A binder at this site had to accommodate opposite charges on a largely polar surface. The target, the bacterial UPF0235 protein NIDE3568, presented arginines, glutamates and glutamines across helices, a strand and loops, with some nonpolar surface among them. The binder was a nanobody, numbered here sequentially, like the target, and not by an antibody scheme. All structures and outcomes were computed rather than measured, with changes in binding reflecting how a predictive model rated each interface.

Target sequence: MREPQATEREQAVRATSEGVTISVHVQPKASRSECAGLHGHAVKIRIAAPPADGAANAELCRFLARCCEVPLSAVHILSGAGSRQKRVLVKGRTAEQVRAQLHLE

Starting nanobody: QWQLVESGGGLVQAGGSLRLSCTASGRIDSRIRMGWYRQTAGNEREWVAYITSGGYTRYADSVKGRFTISRDNAKNTVYLQMNSLKPEDTAVYYCAALDPGLPSFTTEEDISSWGQGTPVTVSS

Folding the sequences together gives this model.
Amino acid sequence: MREPQATEREQAVRATSEGVTISVHVQPKASRSECAGLHGHAVKIRIAAPPADGAANAELCRFLARCCEVPLSAVHILSGAGSRQKRVLVKGRTAEQVRAQLHLE
Amino acid sequence: QWQLVESGGGLVQAGGSLRLSCTASGRIDSRIRMGWYRQTAGNEREWVAYITSGGYTRYADSVKGRFTISRDNAKNTVYLQMNSLKPEDTAVYYCAALDPGLPSFTTEEDISSWGQGTPVTVSS
Repeated sequence: MREPQATEREQAVRATSEGVTISVHVQPKASRSECAGLHGHAVKIRIAAPPADGAANAELCRFLARCCEVPLSAVHILSGAGSRQKRVLVKGRTAEQVRAQLHLE
Repeated sequence: QWQLVESGGGLVQAGGSLRLSCTASGRIDSRIRMGWYRQTAGNEREWVAYITSGGYTRYADSVKGRFTISRDNAKNTVYLQMNSLKPEDTAVYYCAALDPGLPSFTTEEDISSWGQGTPVTVSS
């Protein structure tokens, strides 16, 4: 049953007119930031920061900028700033590139 | 943990070509990212190229257009085809691997495993 996972990858990382959106499930208080793979229609990302919105959000954006090899200014939280479930925009990459950089191929 | 074994280094004239290979053995996570760094005497290692398990490739600006990285997943082997070699490409070339989930092959400190190095000399 591989078709549902391919659809989940496509739903988690989607091309839009403004760039690529990533549906993220954040796990804060990690010992290091890392991508933990696909969980449903979201990418689970462990974040080495306390769960306070400002700290975890800043670290998430830095982490994704490193993964996608874009400037920090190209990464924006679109929704879910106070939630573990977030939508994040990455500019300057294609959806295929972002999936490769997040180990979702 | 995987072990990385490089081969293919040697002496070549400027303008020539050389093909490096690196085979990963041991317990292999199919999602590892593999690639190459190089080091000249007295300098830090510099990133050269990487390839993901799905075939996505990236190159340092200094080698773009001249070097091609490829991967044979059945053999757990990556290749670096080096064309149009210049004396500035003289270095020890190291195969490197990045565990899944870590963010950056281009950050030396994130690299999970290193090969022993294979010397490449490009004579003028």

In the starting model, R33 of the binder's CDR1 loop hydrogen-bonded to target A100 and Q101. In CDR2, Y50 hydrogen-bonded to target E69 and Q101, T52 and G54 to target E105, while Y56 lay against target Q97, A100 and Q101 and binder R58 paired with target E69. CDR3 reached the target through G101, L102, P103 and D110.

The first mutant swapped Y to L at position 56 and G to Y at position 101, and was predicted to bind much more weakly than the start. Binder Y56 had covered part of a target helix, and binder G101 had made backbone hydrogen bonds to target C35 and H103. The mutant could not be placed reliably, so either the lost ring or the added bulk may have been responsible.

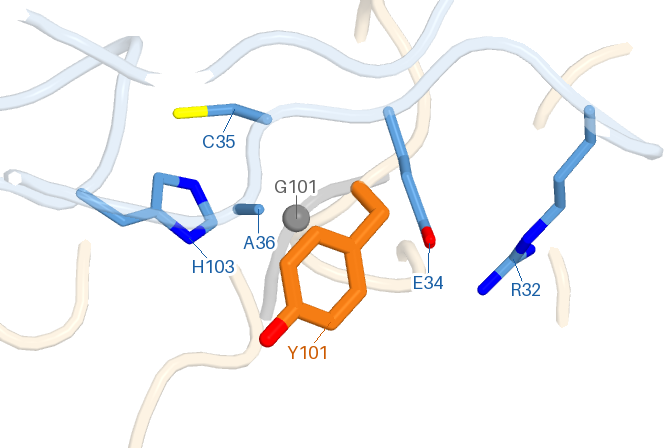
The binder swap G to Y at position 101, with the old residue in gray, the new in orange, and target R32, E34, C35 and H103 in blue. Dashes in these pictures mark polar contacts in a single prediction; some don't hold up in repeat predictions, and the text doesn't count them.

Swapping L to R at position 102 was predicted to stabilize the complex, and this mutant became the best design so far. The leucine had rested against target R32. The arginine kept the backbone hydrogen bond to target H103 but brought its positive charge close to that of R32, so the contacts did not explain the gain.

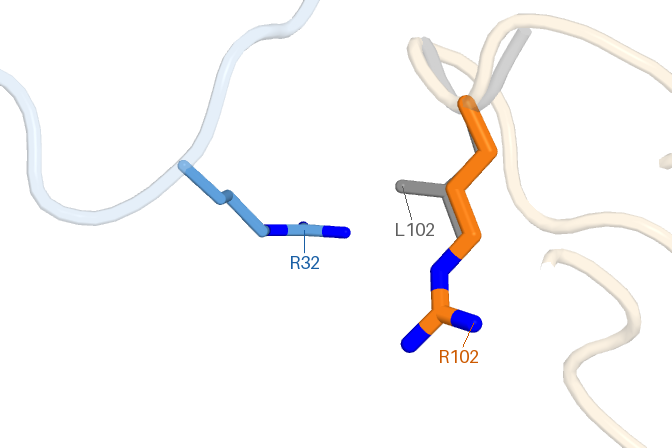
Binder L to R at position 102, beside target R32.

With S to T at position 53 and P to Q at position 103, the modelled interaction became far weaker, and no dependable pose emerged. Binder S53 had only grazed target E105, whereas binder P103 had nestled against target F63 and R66. A flexible, polar glutamine may have suited that spot less well than a rigid proline ring, although the swaps were not separated.

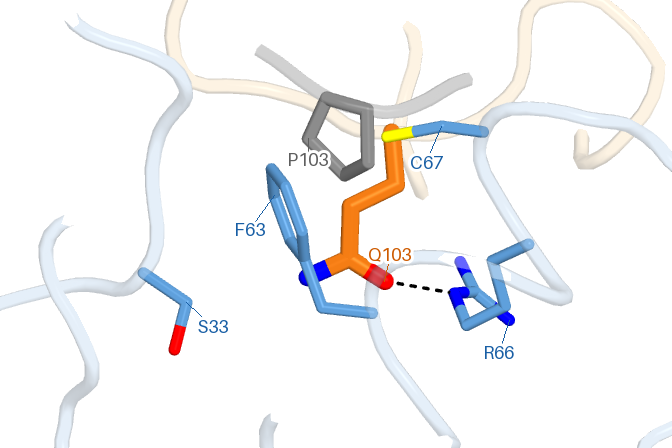
Binder P to Q at position 103, with target F63, R66 and C67.

The single swap D to I at position 110 was computed to be highly unfavorable. Binder D110 had formed a salt bridge with target R66, which an uncharged isoleucine could not reproduce. The mutant's placement was uncertain, but the result suggested that the interface depended on this carboxylate.

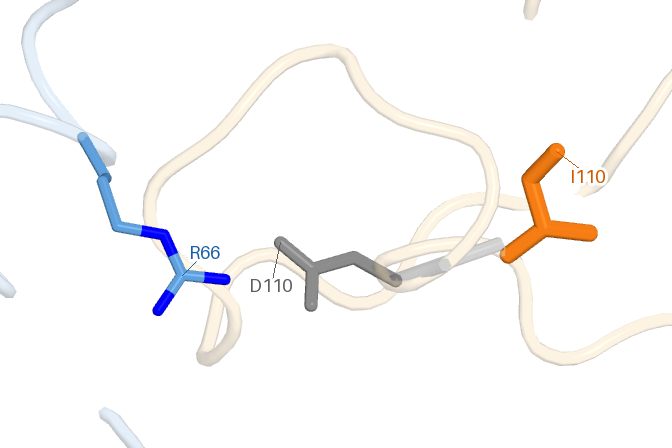
Binder D to I at position 110, laid onto the earlier design's pose beside target R66.

Changing T to R at position 106 left predicted binding about the same. The threonine had scarcely reached target E69, while the longer arginine lay against it and formed a salt bridge. The cost of desolvating and ordering the arginine may have offset that attraction, and the mutant was not kept.

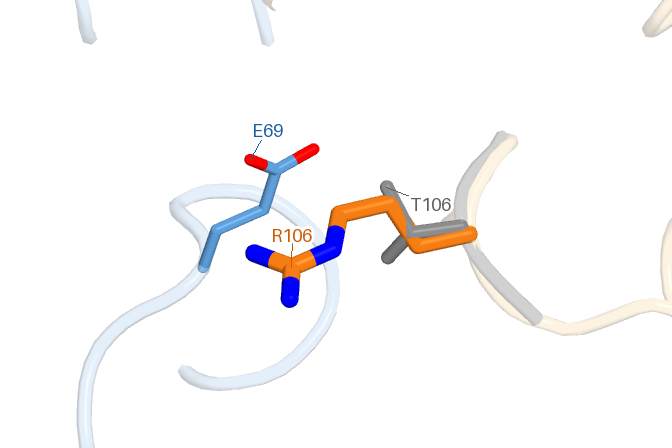
Binder T to R at position 106, beside target E69.

A mutant combining T to R at position 106 with T to D at position 107 was a better predicted binder, and both swaps were carried forward. Binder R106 again paired with target E69, and D107 turned a marginal contact with target R66 into a salt bridge. Since R106 alone had been neutral, the aspartate appeared to make the difference, though whether it needed R106 beside it was untested.

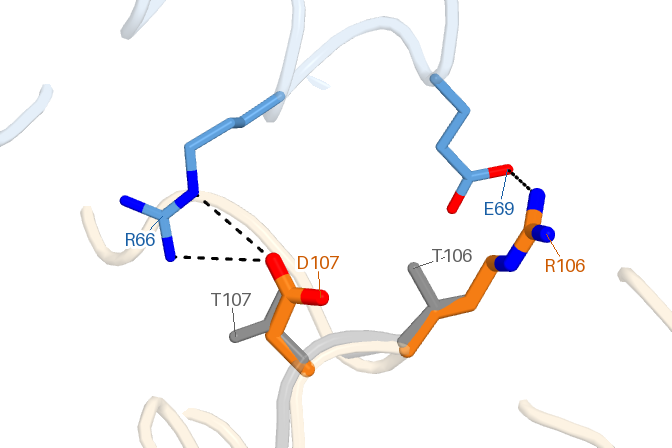
Binder T to R at position 106 and T to D at position 107, with target R66 and E69.

The swap S to G at position 30 was computed to be roughly neutral, leaving the best design so far unchanged. Neither residue at this CDR1 position made a lasting contact with the target, so the hydroxyl probably contributed little.

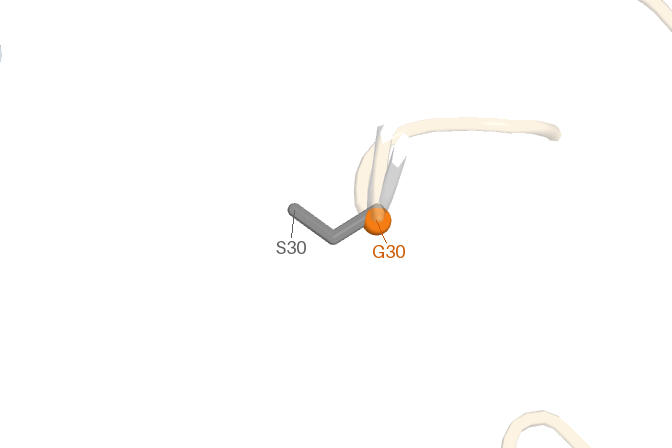
Binder S to G at position 30, with no target residue near enough to draw.

Together, Y to K at position 50 and R to Q at position 102 were predicted to destabilize the complex greatly. Binder Y50 had hydrogen-bonded to target E69 and Q101, and the backbone of binder R102 to target H103. Lysine could in principle have paired with E69, but it lacked the tyrosine's rigid shape. Without a trustworthy pose, the loss could not be assigned to either swap.

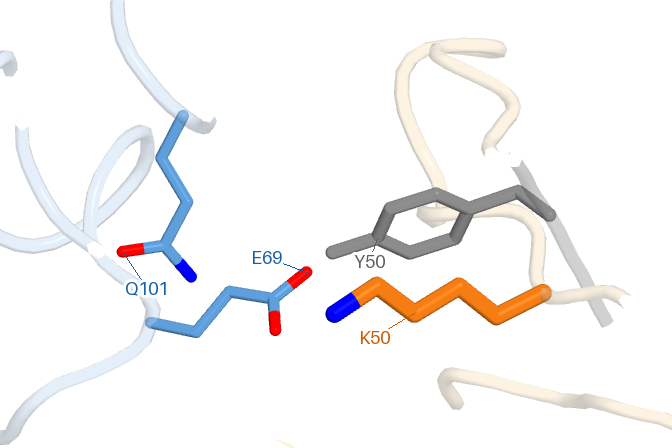
Binder Y to K at position 50, with target E69 and Q101.

With D to S at position 29 and D to G at position 99, the modelled interaction grew stronger, giving a new best design so far. Binder D29 had made no persistent contact, D99 had only brushed target H103, and neither replacement engaged the target. Elsewhere, binder R102 settled against target R32, while binder G101 lost its hydrogen bond to target H103. The benefit was probably indirect, perhaps from a change in loop shape or the reduced negative charge.

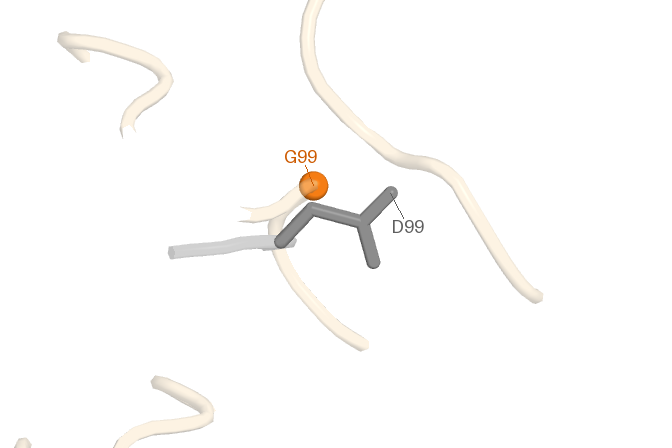
Binder D to G at position 99, with no target residue within drawing range.

The mutant carrying R to Q at position 102 and D to Q at position 110 was a much poorer predicted binder. Binder Q102 preserved the packing against target R32 and the backbone bond to target H103, but Q110 hardly reached target R66, the aspartate's former partner. Salt bridges from binder R106 to target E69 and from binder E109 to target R66 also disappeared. As with the earlier isoleucine, this suggested that the charge at position 110 helped to anchor CDR3, although Q102 may have contributed.

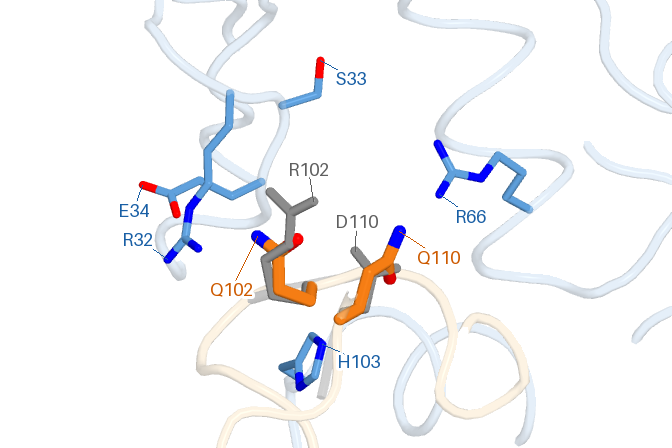
Binder R to Q at position 102 and D to Q at position 110, with target R32, R66 and H103.

Swaps of I to S at position 32 and S to F at position 53 were computed to be favorable, and both entered the best design so far. Binder position 32 had no stable target contact before or after. Binder F53 gave up the serine's side-chain hydrogen bond to target E105, kept the backbone one and packed against that residue. Binder R31 also gained a hydrogen bond to the E105 backbone, despite approaching the like charge of target R9. A closer fit around E105 was a plausible cause, with neither swap isolated.

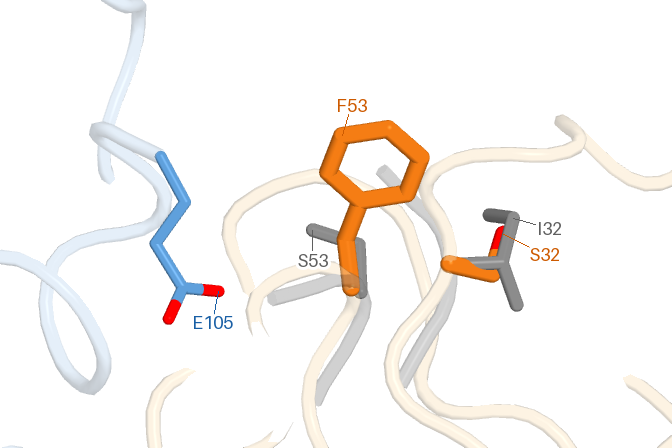
Binder S to F at position 53 and I to S at position 32, with target E105.

A mutant with Y to L at position 56 and G to V at position 101 was predicted to bind far more weakly, and its position on the target was unresolved. Binder Y56 had lain across target Q97, A100 and Q101, and binder G101 had paired backbone to backbone with target C35. Even valine may have been too large there, but both mutants at position 101 also carried L56, which could have explained both losses.

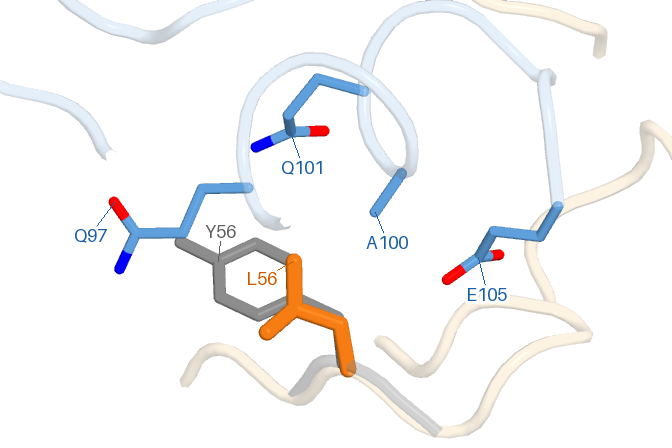
Binder Y to L at position 56, laid onto the earlier design's pose with target Q97, A100 and Q101.

Combining L to N at position 98 with R to G at position 102 was predicted to destabilize the complex severely. Binder N98 lost the leucine's faint contact with target H103. Binder R102 had packed against target R32 and hydrogen-bonded to target S33 and H103, whereas glycine only skimmed the surface. CDR1 contacts shifted too, with binder R31 leaving target E105 for C35 and H103. Removing the long side chain may have loosened CDR3, though the swap at position 98 could have shared the blame.

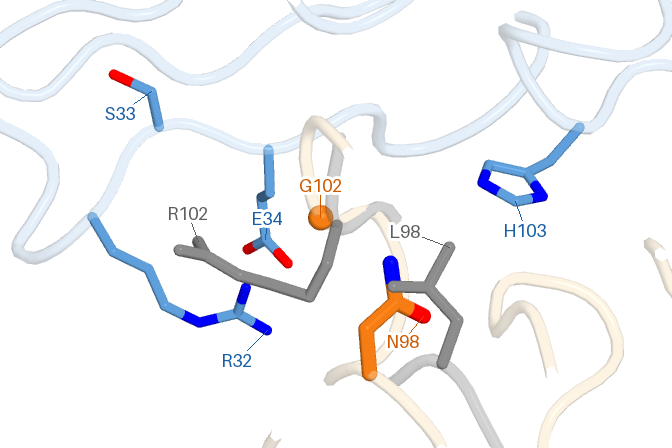
Binder R to G at position 102 and L to N at position 98, with target R32, S33 and H103.

The pair L to Q at position 98 and R to E at position 102 made a poorer predicted binder. Position 98 stayed at the fringe of target H103. Binder E102 formed a salt bridge with target R32 but lost the hydrogen bonds to target S33 and H103. Binder R31 moved from target E105 to E34, C35 and H103, and binder R33 released target A100. Matching the charge of R32 apparently did not make up for the other changes.

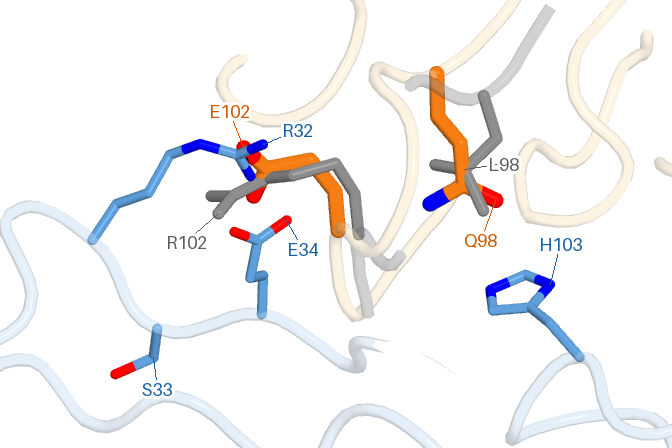
Binder R to E at position 102 and L to Q at position 98, with target R32, S33, E34 and H103.

After swaps of R to N at position 31 and R to Q at position 102, the modelled interaction weakened. Binder Q102 retained the arginine's packing and hydrogen bonds and replaced the repulsion from target R32 with a hydrogen bond. Binder N31 engaged target H103, whereas R31 had bonded to the backbone of target E105. That lost bond or the reduced positive charge may have mattered, but the contacts offered no clear explanation.

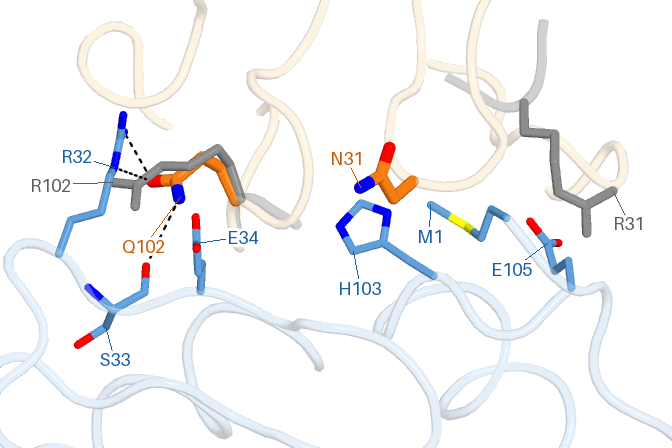
Binder R to Q at position 102 and R to N at position 31, with target R32, S33, H103 and E105.

Swapping Y to N at position 50 and R to D at position 102 was computed to be strongly unfavorable, and the mutant found no reliable placement. The shorter side chains may have been unable to reach the old partners, target E69 and Q101 for binder Y50 and target R32 and S33 for binder R102.

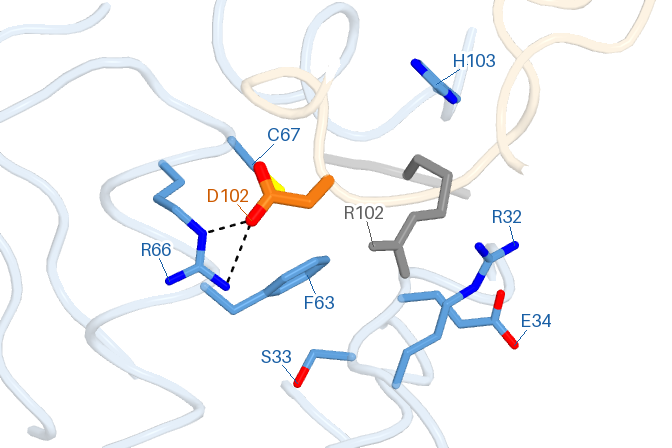
Binder R to D at position 102, with target R32, S33, F63 and H103.

The mutant with F to S at position 53 and R to G at position 102 was a far poorer predicted binder, with an uncertain pose. It removed the side chains that had rested on target E105 and R32. Earlier designs had tolerated serine at position 53, which made the glycine the likelier cause.

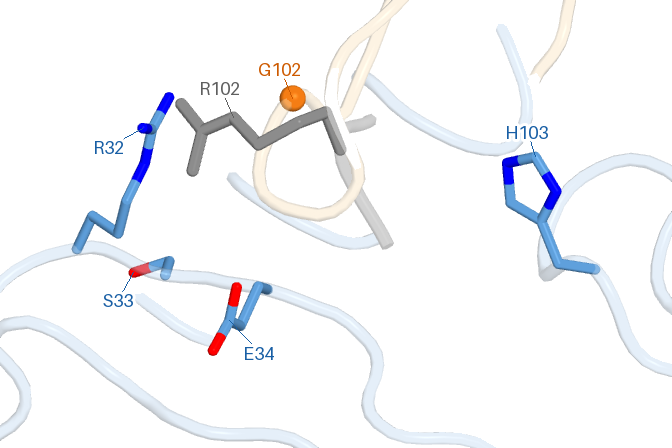
Binder R to G at position 102, with target R32, S33, E34 and H103.

With F to Y at position 53 and D to G at position 107, the nanobody was predicted to bind much more weakly and could not be positioned with confidence. Glycine removed the carboxylate that had paired with target R66, while tyrosine added a hydroxyl to the ring beside target E105. The lost salt bridge fitted the earlier gain with D107, but an effect of the hydroxyl could not be excluded.

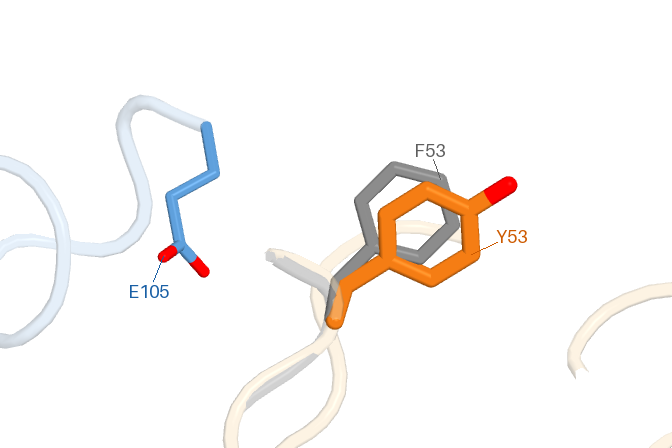
Binder F to Y at position 53, laid onto the earlier design's pose beside target E105.

The best design overall carried S29, S32, F53, G99, R102, R106 and D107 in place of the starting residues. It was predicted to bind far more tightly than the start, and its interface was modelled with confidence.

Final nanobody: QWQLVESGGGLVQAGGSLRLSCTASGRISSRSRMGWYRQTAGNEREWVAYITFGGYTRYADSVKGRFTISRDNAKNTVYLQMNSLKPEDTAVYYCAALGPGRPSFRDEEDISSWGQGTPVTVSS

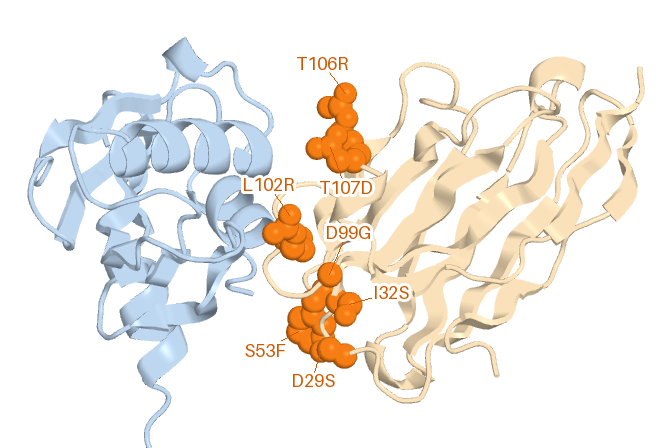
The whole final complex, with the target in pale blue, the binder in pale orange and the side chains that differ from the start as orange spheres.

The predictions favored a binder that met target R66 with acidic side chains at positions 110 and 107, the clearest evidence being for D110. Target E69 was met by binder Y50, R58 and R106, although R106 alone added little. At binder position 102, arginine was preferred to leucine despite the neighboring target R32, and every mutant that replaced it fared worse, always alongside another swap. Paired swaps also supported, less directly, aromatic rings at binder positions 50, 53 and 56, arginine at 31, glycine at 101 and proline at 103. The changes to avoid, by these predictions, were removing the acids facing target R66, trading those rings for nonaromatic side chains, and shortening binder R102 or reversing its charge merely to complement target R32.